# Designing a nanobody against an ACB domain-containing protein

The target is an ACB domain-containing protein from Bangiophyceae.

Target sequence: MSLEQTFNKAAEEVKKLSSASNEDKLELYGYFKQAKEGDCSTQKPGGLFNQKEKAKWNAWNSKKGTSKEDAQRKYIEKVDQLCGTQFLQNVS

Starting nanobody, numbered sequentially along the chain: QVQLQESGGGLVQPGGSLRLSCAASGDVRSIDSVGWYRQSPGKQRELVATISDMFGAEHVYSVKGRFTISRENAKNAWYLQMNSLKPEDTGVYYCHADVFLFGESWGQGTQVTVSS

This is the structural model for those sequences.
């Protein structure tokens, strides 16, 4: 199965996860955005509120420099860790 | 998949009030946070308020004290209570959900018009 096909399946499987820490959710978000859009291209959210958007931005921006393909692999690896799956070994 | 349906928009005079509702269906347990955005003619969609377990309710400065976002868990519904409405609050208001911080869903939007 292709890397991209596996990434998409992992993204569907993680939706079944009933719980995960906020840190794990942010790590998944960061790799997902890096995989889909590449390096963070937006400015850090400013202002006196917006902590959720700042956390999401930091999670994405911290992945800068990771190729889209490597971000897909890291995402799949994290999903396997959280869900007990073996998607990454299915990548050809 | 998460589907969102907004309601409660309309025409109101300055100083008036409206309550927007956002009802979610589908994989609602995967929703991490909900936000309200608005889009005025010729402008980009902008954040108005969010609510999440991690950070609670947050509102942009221009609406703080006038708008209140809230959640009703039993109905999988979110609300935006809008008080002291001004003409500059006119726009299409969209409900937005972050699905497990890595996906998103948008409602269709509901029009709010504040004019005399």
């Amino acid at each position: 199965m292709s890397l991209e096909q596996t990434f998409n399946k992992a993204a569907e499987e993680v939706k079944k996860l009933s719980s995960a820490s906020n840190e794990d959710k942010l790590e998944l978000y960061g790799y997902f955005k890096q995989a889909k859009e590449g390096d963070c291209s937006t400015q850090k959210p400013g202002g006196l509120f917006n902590q959720k958007e700042k956390a999401k931005w930091n999670a994405w921006n911290s992945k800068k420099g990771t190729s889209k393909e490597d971000a897909q692999r890291k995402y799949i690896e994290k999903v396997d860790q959280l869900c007990g799956t073996q998607f990454l070994q299915n990548v050809s | 998949q998460v589907q969102l349906q907004e309601s409660g928009g309309g025409l109101v005079q300055p100083g008036g009030s409206l309550r927007l509702s956002c009802a979610a269906s589908g994989d609602v347990r995967s929703i991490d946070s909900v936000g309200w955005y608005r889009q005025s003619p010729g402008k980009q969609r902008e954040l108005v308020a969010t609510i999440s377990d991690m950070f609670g309710a947050e509102h942009v400065y221009s609406v703080k004290g006038r708008f209140t976002i809230s959640r009703e868990n039993a109905k999988n519904a979110w609300y935006l209570q809008m008080n002291s409405l001004k003409p500059e609050d006119t726009g299409v208001y969209y409900c937005h959900a972050d699905v497990f911080l890595f996906g998103e869903s948008w409602g269709q939007g509901t029009q709010v018009t504040v004019s005399s």

All structures and binding outcomes here are computed, and none has been measured.

## The CDR1 and CDR2 loops

In the starting binder, our initial reference, Ser33 rests against target Lys52, and Met54 against target Asn22 and Leu26. What follows from mutating serine 33 to glycine and methionine 54 to leucine?

Prediction: Binding is reduced, and no reliable pose emerges. Glycine may loosen the loop, or branched leucine may fit less well than flexible methionine; the effects cannot be separated.

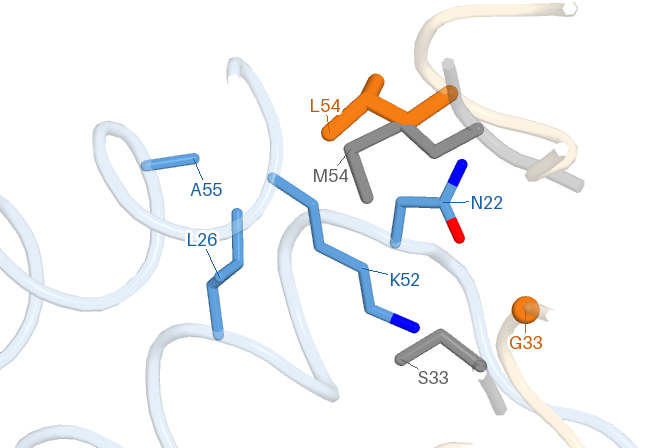
Binder positions 33 (glycine) and 54 (leucine) near target Asn22, Leu26 and Lys52, with old side chains gray, new ones orange and target residues blue. Only one of the repeated predictions is pictured each time, with dashes for its possible hydrogen bonds; a bond that most other predictions lack is treated as absent in the text.

Binder Arg29 only grazes target Ser18. How does arginine 29 to glutamate fare?

Prediction: The candidate binds worse and has no dependable placement. So faint an original contact does not explain this.

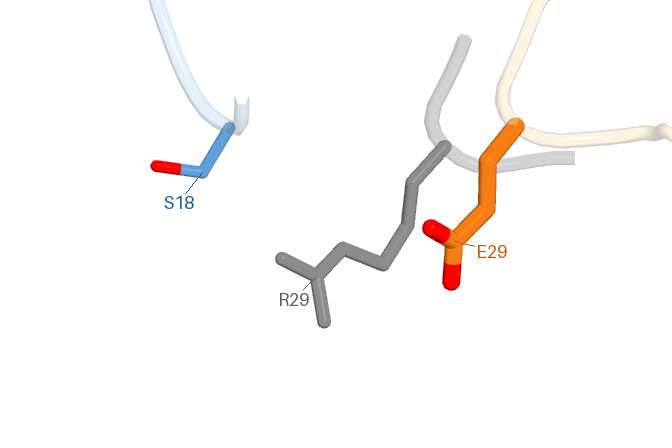
Arginine 29 to glutamate, beside target Ser18.

Binder Glu58 lies against target Phe49 and Gln51, hydrogen bonding to the latter's backbone. What does glutamate 58 to aspartate do?

Prediction: Binding is weaker, with an uncertain pose. Aspartate keeps the charge but is a carbon shorter, so it may not reach that backbone.

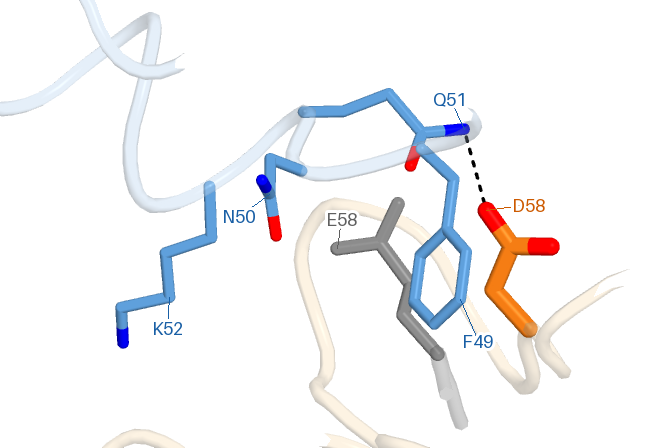
Glutamate 58 to aspartate, near target Phe49 and Gln51.

Binder Ser52 has no lasting target contact, while Met54 meets target Asn22 and Leu26. What about serine 52 to glutamate with methionine 54 to serine?

Prediction: The pair is unfavorable, leaving the docking unresolved. Serine probably gives up methionine's nonpolar packing, though the glutamate could also be responsible.

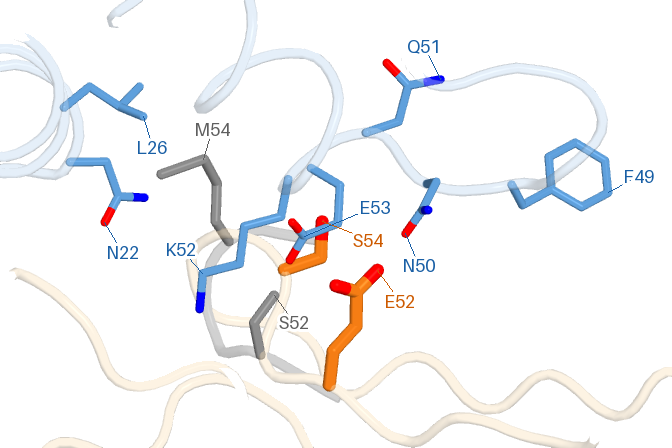
Binder positions 52 (glutamate) and 54 (serine), with target Asn22, Leu26 and Lys52.

## Nonpolar contacts of CDR3 and CDR2

Still in the starting design, binder Leu101 leans on target Lys25. How does leucine 101 to tryptophan compare?

Prediction: Binding is essentially unchanged, so the reference stays. The ring touches target Lys25, Leu26, Tyr29, Lys52 and Lys56, and binder Glu58 gains a hydrogen bond to target Gln51. Broader contact does not necessarily bring a better result.

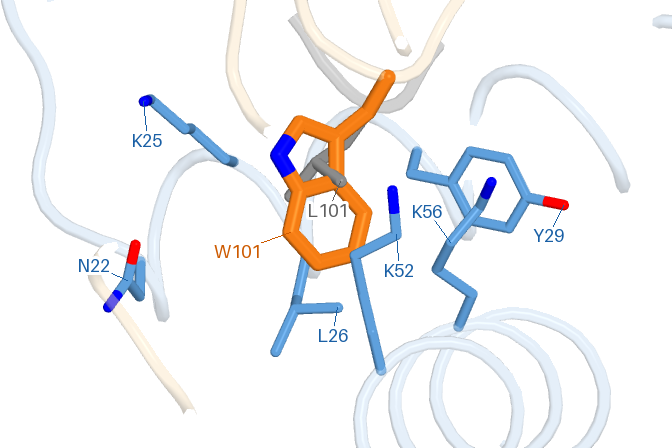
Leucine 101 to tryptophan, among target Lys25, Leu26, Tyr29 and Lys56.

With binder Leu101 again against target Lys25, what does leucine 101 to tyrosine bring?

Prediction: The candidate binds about as well, and leucine is retained. Tyrosine settles on target Val14 and Leu28 instead, suggesting that this position accommodates different large side chains.

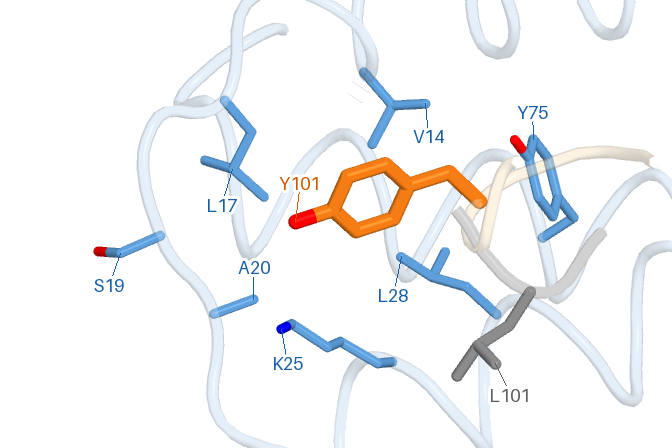
Leucine 101 to tyrosine near target Val14 and Leu28, with the old binder overlaid on the new pose.

Binder Phe55 covers target Gln51, Lys52 and Ala55. What if phenylalanine 55 to proline accompanies leucine 101 to tyrosine, at the contact with target Lys25?

Prediction: Binding is reduced, and no convincing complex forms. The tyrosine is neutral alone, which points to the proline: it removes the aromatic ring and constrains the backbone.

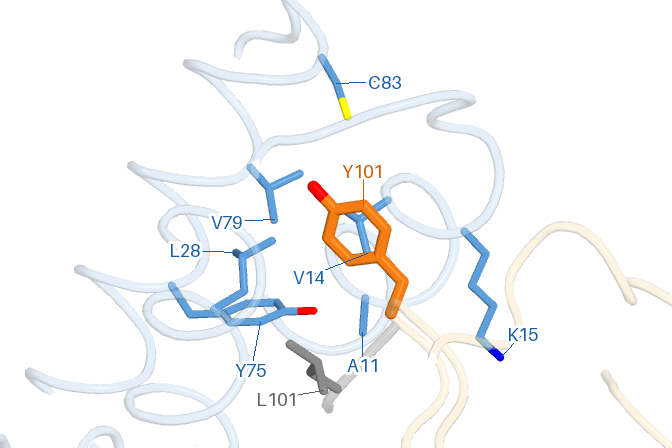
Leucine 101 to tyrosine near target Val14 and Leu28, with the candidate overlaid on the reference pose.

What happens at binder Phe55, against target Gln51, Lys52 and Ala55, with phenylalanine 55 to asparagine alone?

Prediction: This candidate is inferior by the score, and its placement is unclear. Like proline, asparagine probably cannot replace a broad ring lying over alanine and the carbon chains of its neighbors.

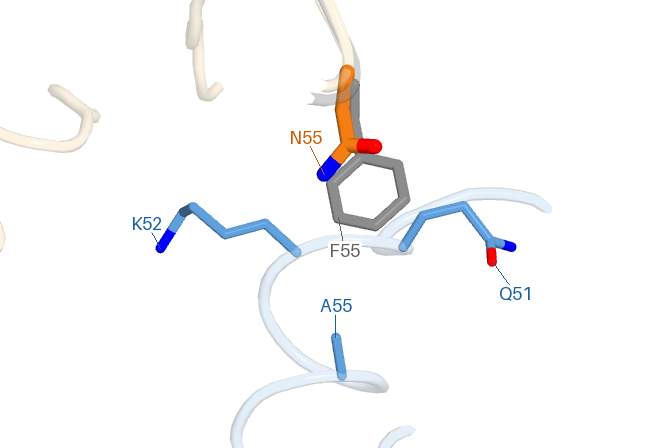
Phenylalanine 55 to asparagine at target Gln51, Lys52 and Ala55, overlaid on the reference pose.

Binder Phe102 contacts target Val14 and Phe32, while Glu58 bonds to the target's Gln51 backbone. How do glutamate 58 to aspartate and phenylalanine 102 to leucine fare together?

Prediction: Binding is weaker, without a trustworthy pose. The aspartate is unfavorable by itself, so this says little about the leucine.

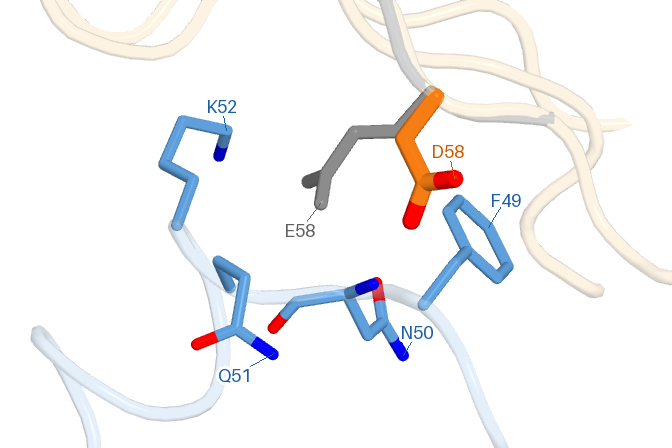
Glutamate 58 to aspartate near target Phe49 and Gln51, overlaid on the reference pose.

## CDR1 beside the target's lysines

Binder Asp32 touches target Lys25 and forms a salt bridge with it. What is the effect of aspartate 32 to serine?

Prediction: The candidate binds worse and finds no settled position. Neutral serine cannot form that salt bridge, which likely helps anchor the starting pose.

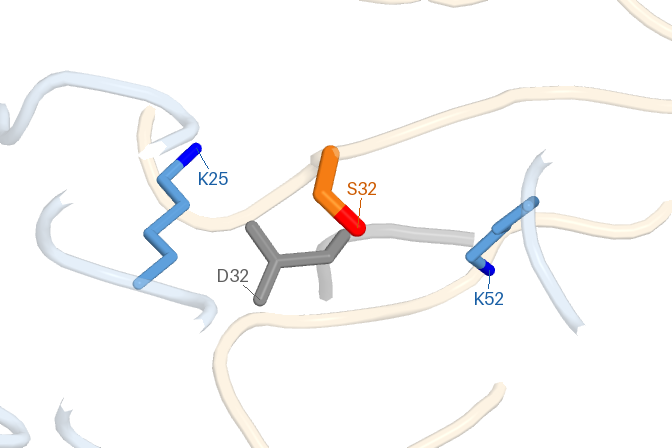
Aspartate 32 to serine, with target Lys25 and Lys52.

Binder Ser33 sits against target Lys52. What comes of serine 33 to proline?

Prediction: The mutation is unfavorable, and the binding geometry is uncertain. Proline lacks serine's hydroxyl and backbone NH, so it may disturb both the contact and the loop.

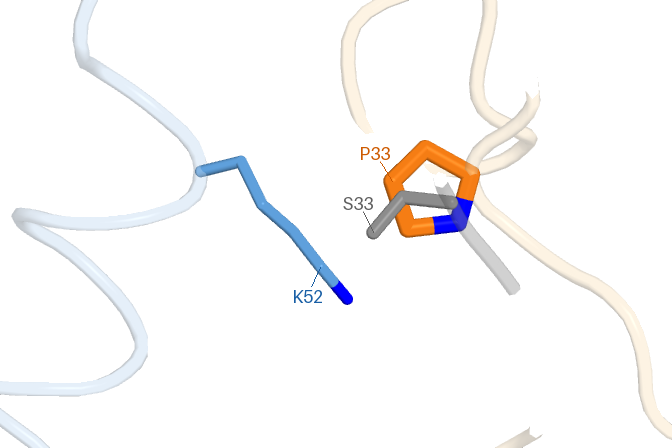
Serine 33 to proline, beside target Lys52.

## The helical face and target Lys52

Binder Phe100 nestles among target Val14, Leu17, Ala20, Lys25 and Leu28. How does the starting design respond to phenylalanine 100 to leucine?

Prediction: Binding is improved, and this candidate becomes the reference. The pose shifts: Leu100 meets target Lys25, Leu26, Tyr29 and Lys56, and binder Asp98 now packs against target Lys56. The smaller side chain may let CDR3 seat more comfortably.

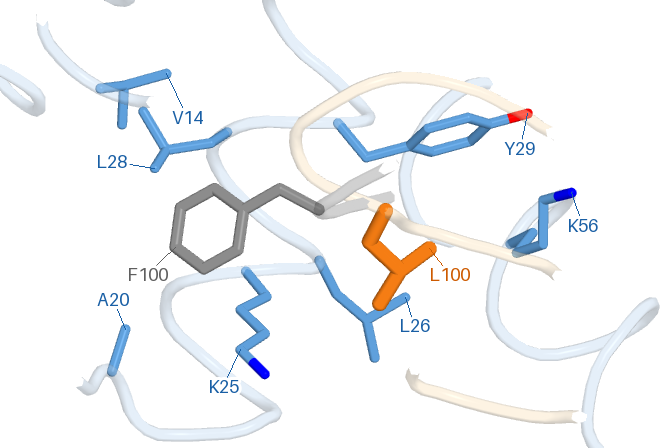
Phenylalanine 100 to leucine, with target Val14, Lys25, Leu26, Tyr29 and Lys56.

Binder Thr50 makes no consistent contact with the target. What does threonine 50 to aspartate do to the new reference?

Prediction: The candidate binds better and is carried forward. Asp50 forms a salt bridge with target Lys52, which plausibly outweighs binder Leu101 losing touch with target Leu28.

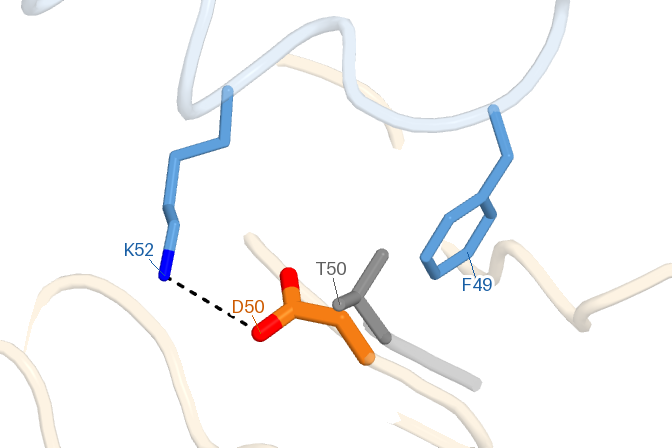
Threonine 50 to aspartate, near target Phe49 and Lys52.

Binder Asp98 forms salt bridges with target Lys52 and Lys56, close to the like-charged target Glu53. Binder Phe102 now rests on target Lys15. What about aspartate 98 to glutamate with phenylalanine 102 to leucine?

Prediction: Binding is much stronger, and both mutations enter the reference. Glu98 keeps the salt bridges and remains near Glu53, while Leu102 lies against target Tyr29 and Phe32. Binder Asp53 gains a salt bridge with target Lys25, and binder Val99 reaches target Lys15. Binder Leu100 leaves target Lys25, Leu26 and Tyr29 for Val14.

A longer acid and a more compact nonpolar residue may together let the loop resettle, but neither can be credited alone.

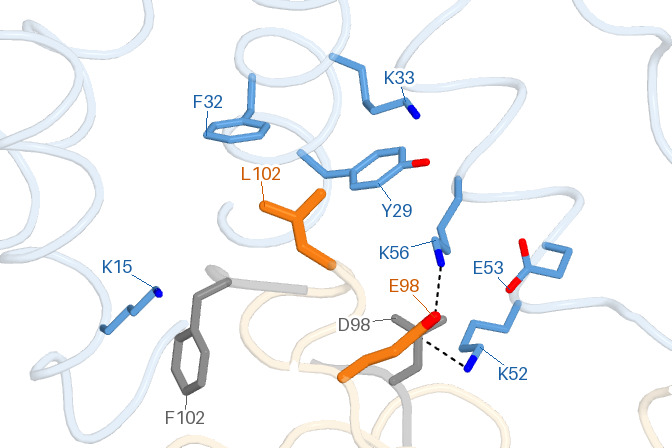
Binder positions 98 (glutamate) and 102 (leucine), with target Tyr29, Phe32, Lys52 and Lys56.

Binder Ser30 just brushes target Lys15, and Leu102 sits on target Tyr29 and Phe32. How do serine 30 to arginine and leucine 102 to tyrosine compare?

Prediction: Binding is reduced, so neither is kept. Arg30 hydrogen bonds to the target's Leu17 backbone, and Tyr102 keeps leucine's partners while hydrogen bonding to target Tyr75. However, target Lys15 loses its packing with binder Val99 and its salt bridge with binder Glu104. Either the added positive charge or the larger ring could be the cause.

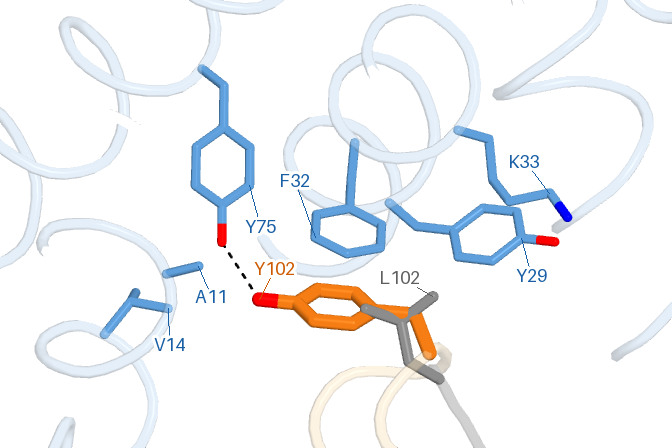
Leucine 102 to tyrosine, among target Tyr29, Phe32 and Tyr75.

In the reference, binder Ser33 hydrogen bonds to target Lys52. What is the result of serine 33 to asparagine?

Prediction: The candidate is inferior by the score and is dropped. Asn33 keeps the hydrogen bond and adds packing against Lys52, so the contacts offer no explanation.

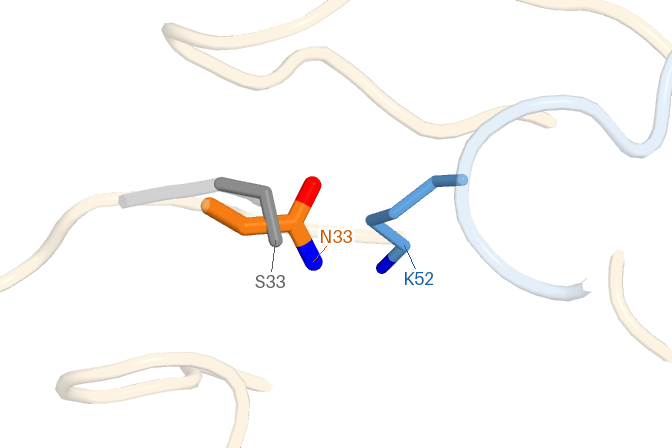
Serine 33 to asparagine, beside target Lys52.

## What this target wants from a binder

The best design carries threonine 50 to aspartate, aspartate 98 to glutamate, phenylalanine 100 to leucine and phenylalanine 102 to leucine. It is predicted to bind far better than the start, with a confidently modelled interface.

Final sequence: QVQLQESGGGLVQPGGSLRLSCAASGDVRSIDSVGWYRQSPGKQRELVADISDMFGAEHVYSVKGRFTISRENAKNAWYLQMNSLKPEDTGVYYCHAEVLLLGESWGQGTQVTVSS

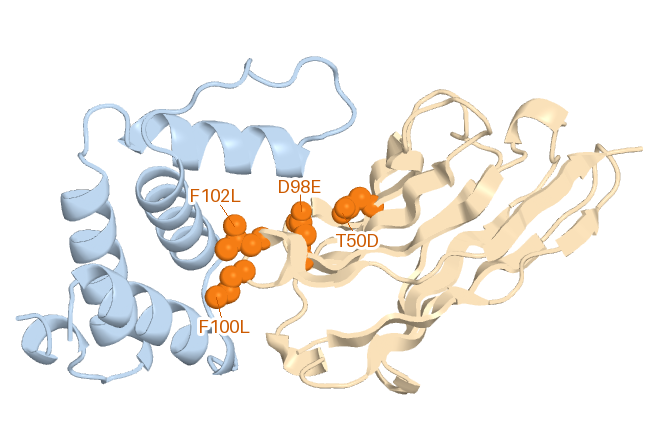
The final complex, with the target pale blue, the binder pale orange and mutated side chains as orange spheres.

The predictions favor acidic side chains facing the target's lysines: binder Asp50 at Lys52, Glu98 at Lys52 and Lys56, Asp53 at Lys25, and Glu104 at Lys15. Binder Asp32 serves Lys25 in the starting pose, though not in the final one.

On the target's helices, they favor medium-sized nonpolar residues in CDR3: binder Leu100 on Val14, Leu101 on Lys25, Leu26, Tyr29 and Lys56, and Leu102 on Tyr29 and Phe32. Aromatic rings at 101 bring no predicted gain in the starting design.

In CDR2, the predictions favor keeping an aromatic ring at 55 and glutamate's reach at 58, which joins framework Leu47 and Val60 around target Phe49. Met54 also stays, although its replacements are tested only in pairs. They argue against replacing binder Ser33, reversing the charge at 29, or removing acids that meet lysines. Extra contacts alone are no sign of stronger predicted binding.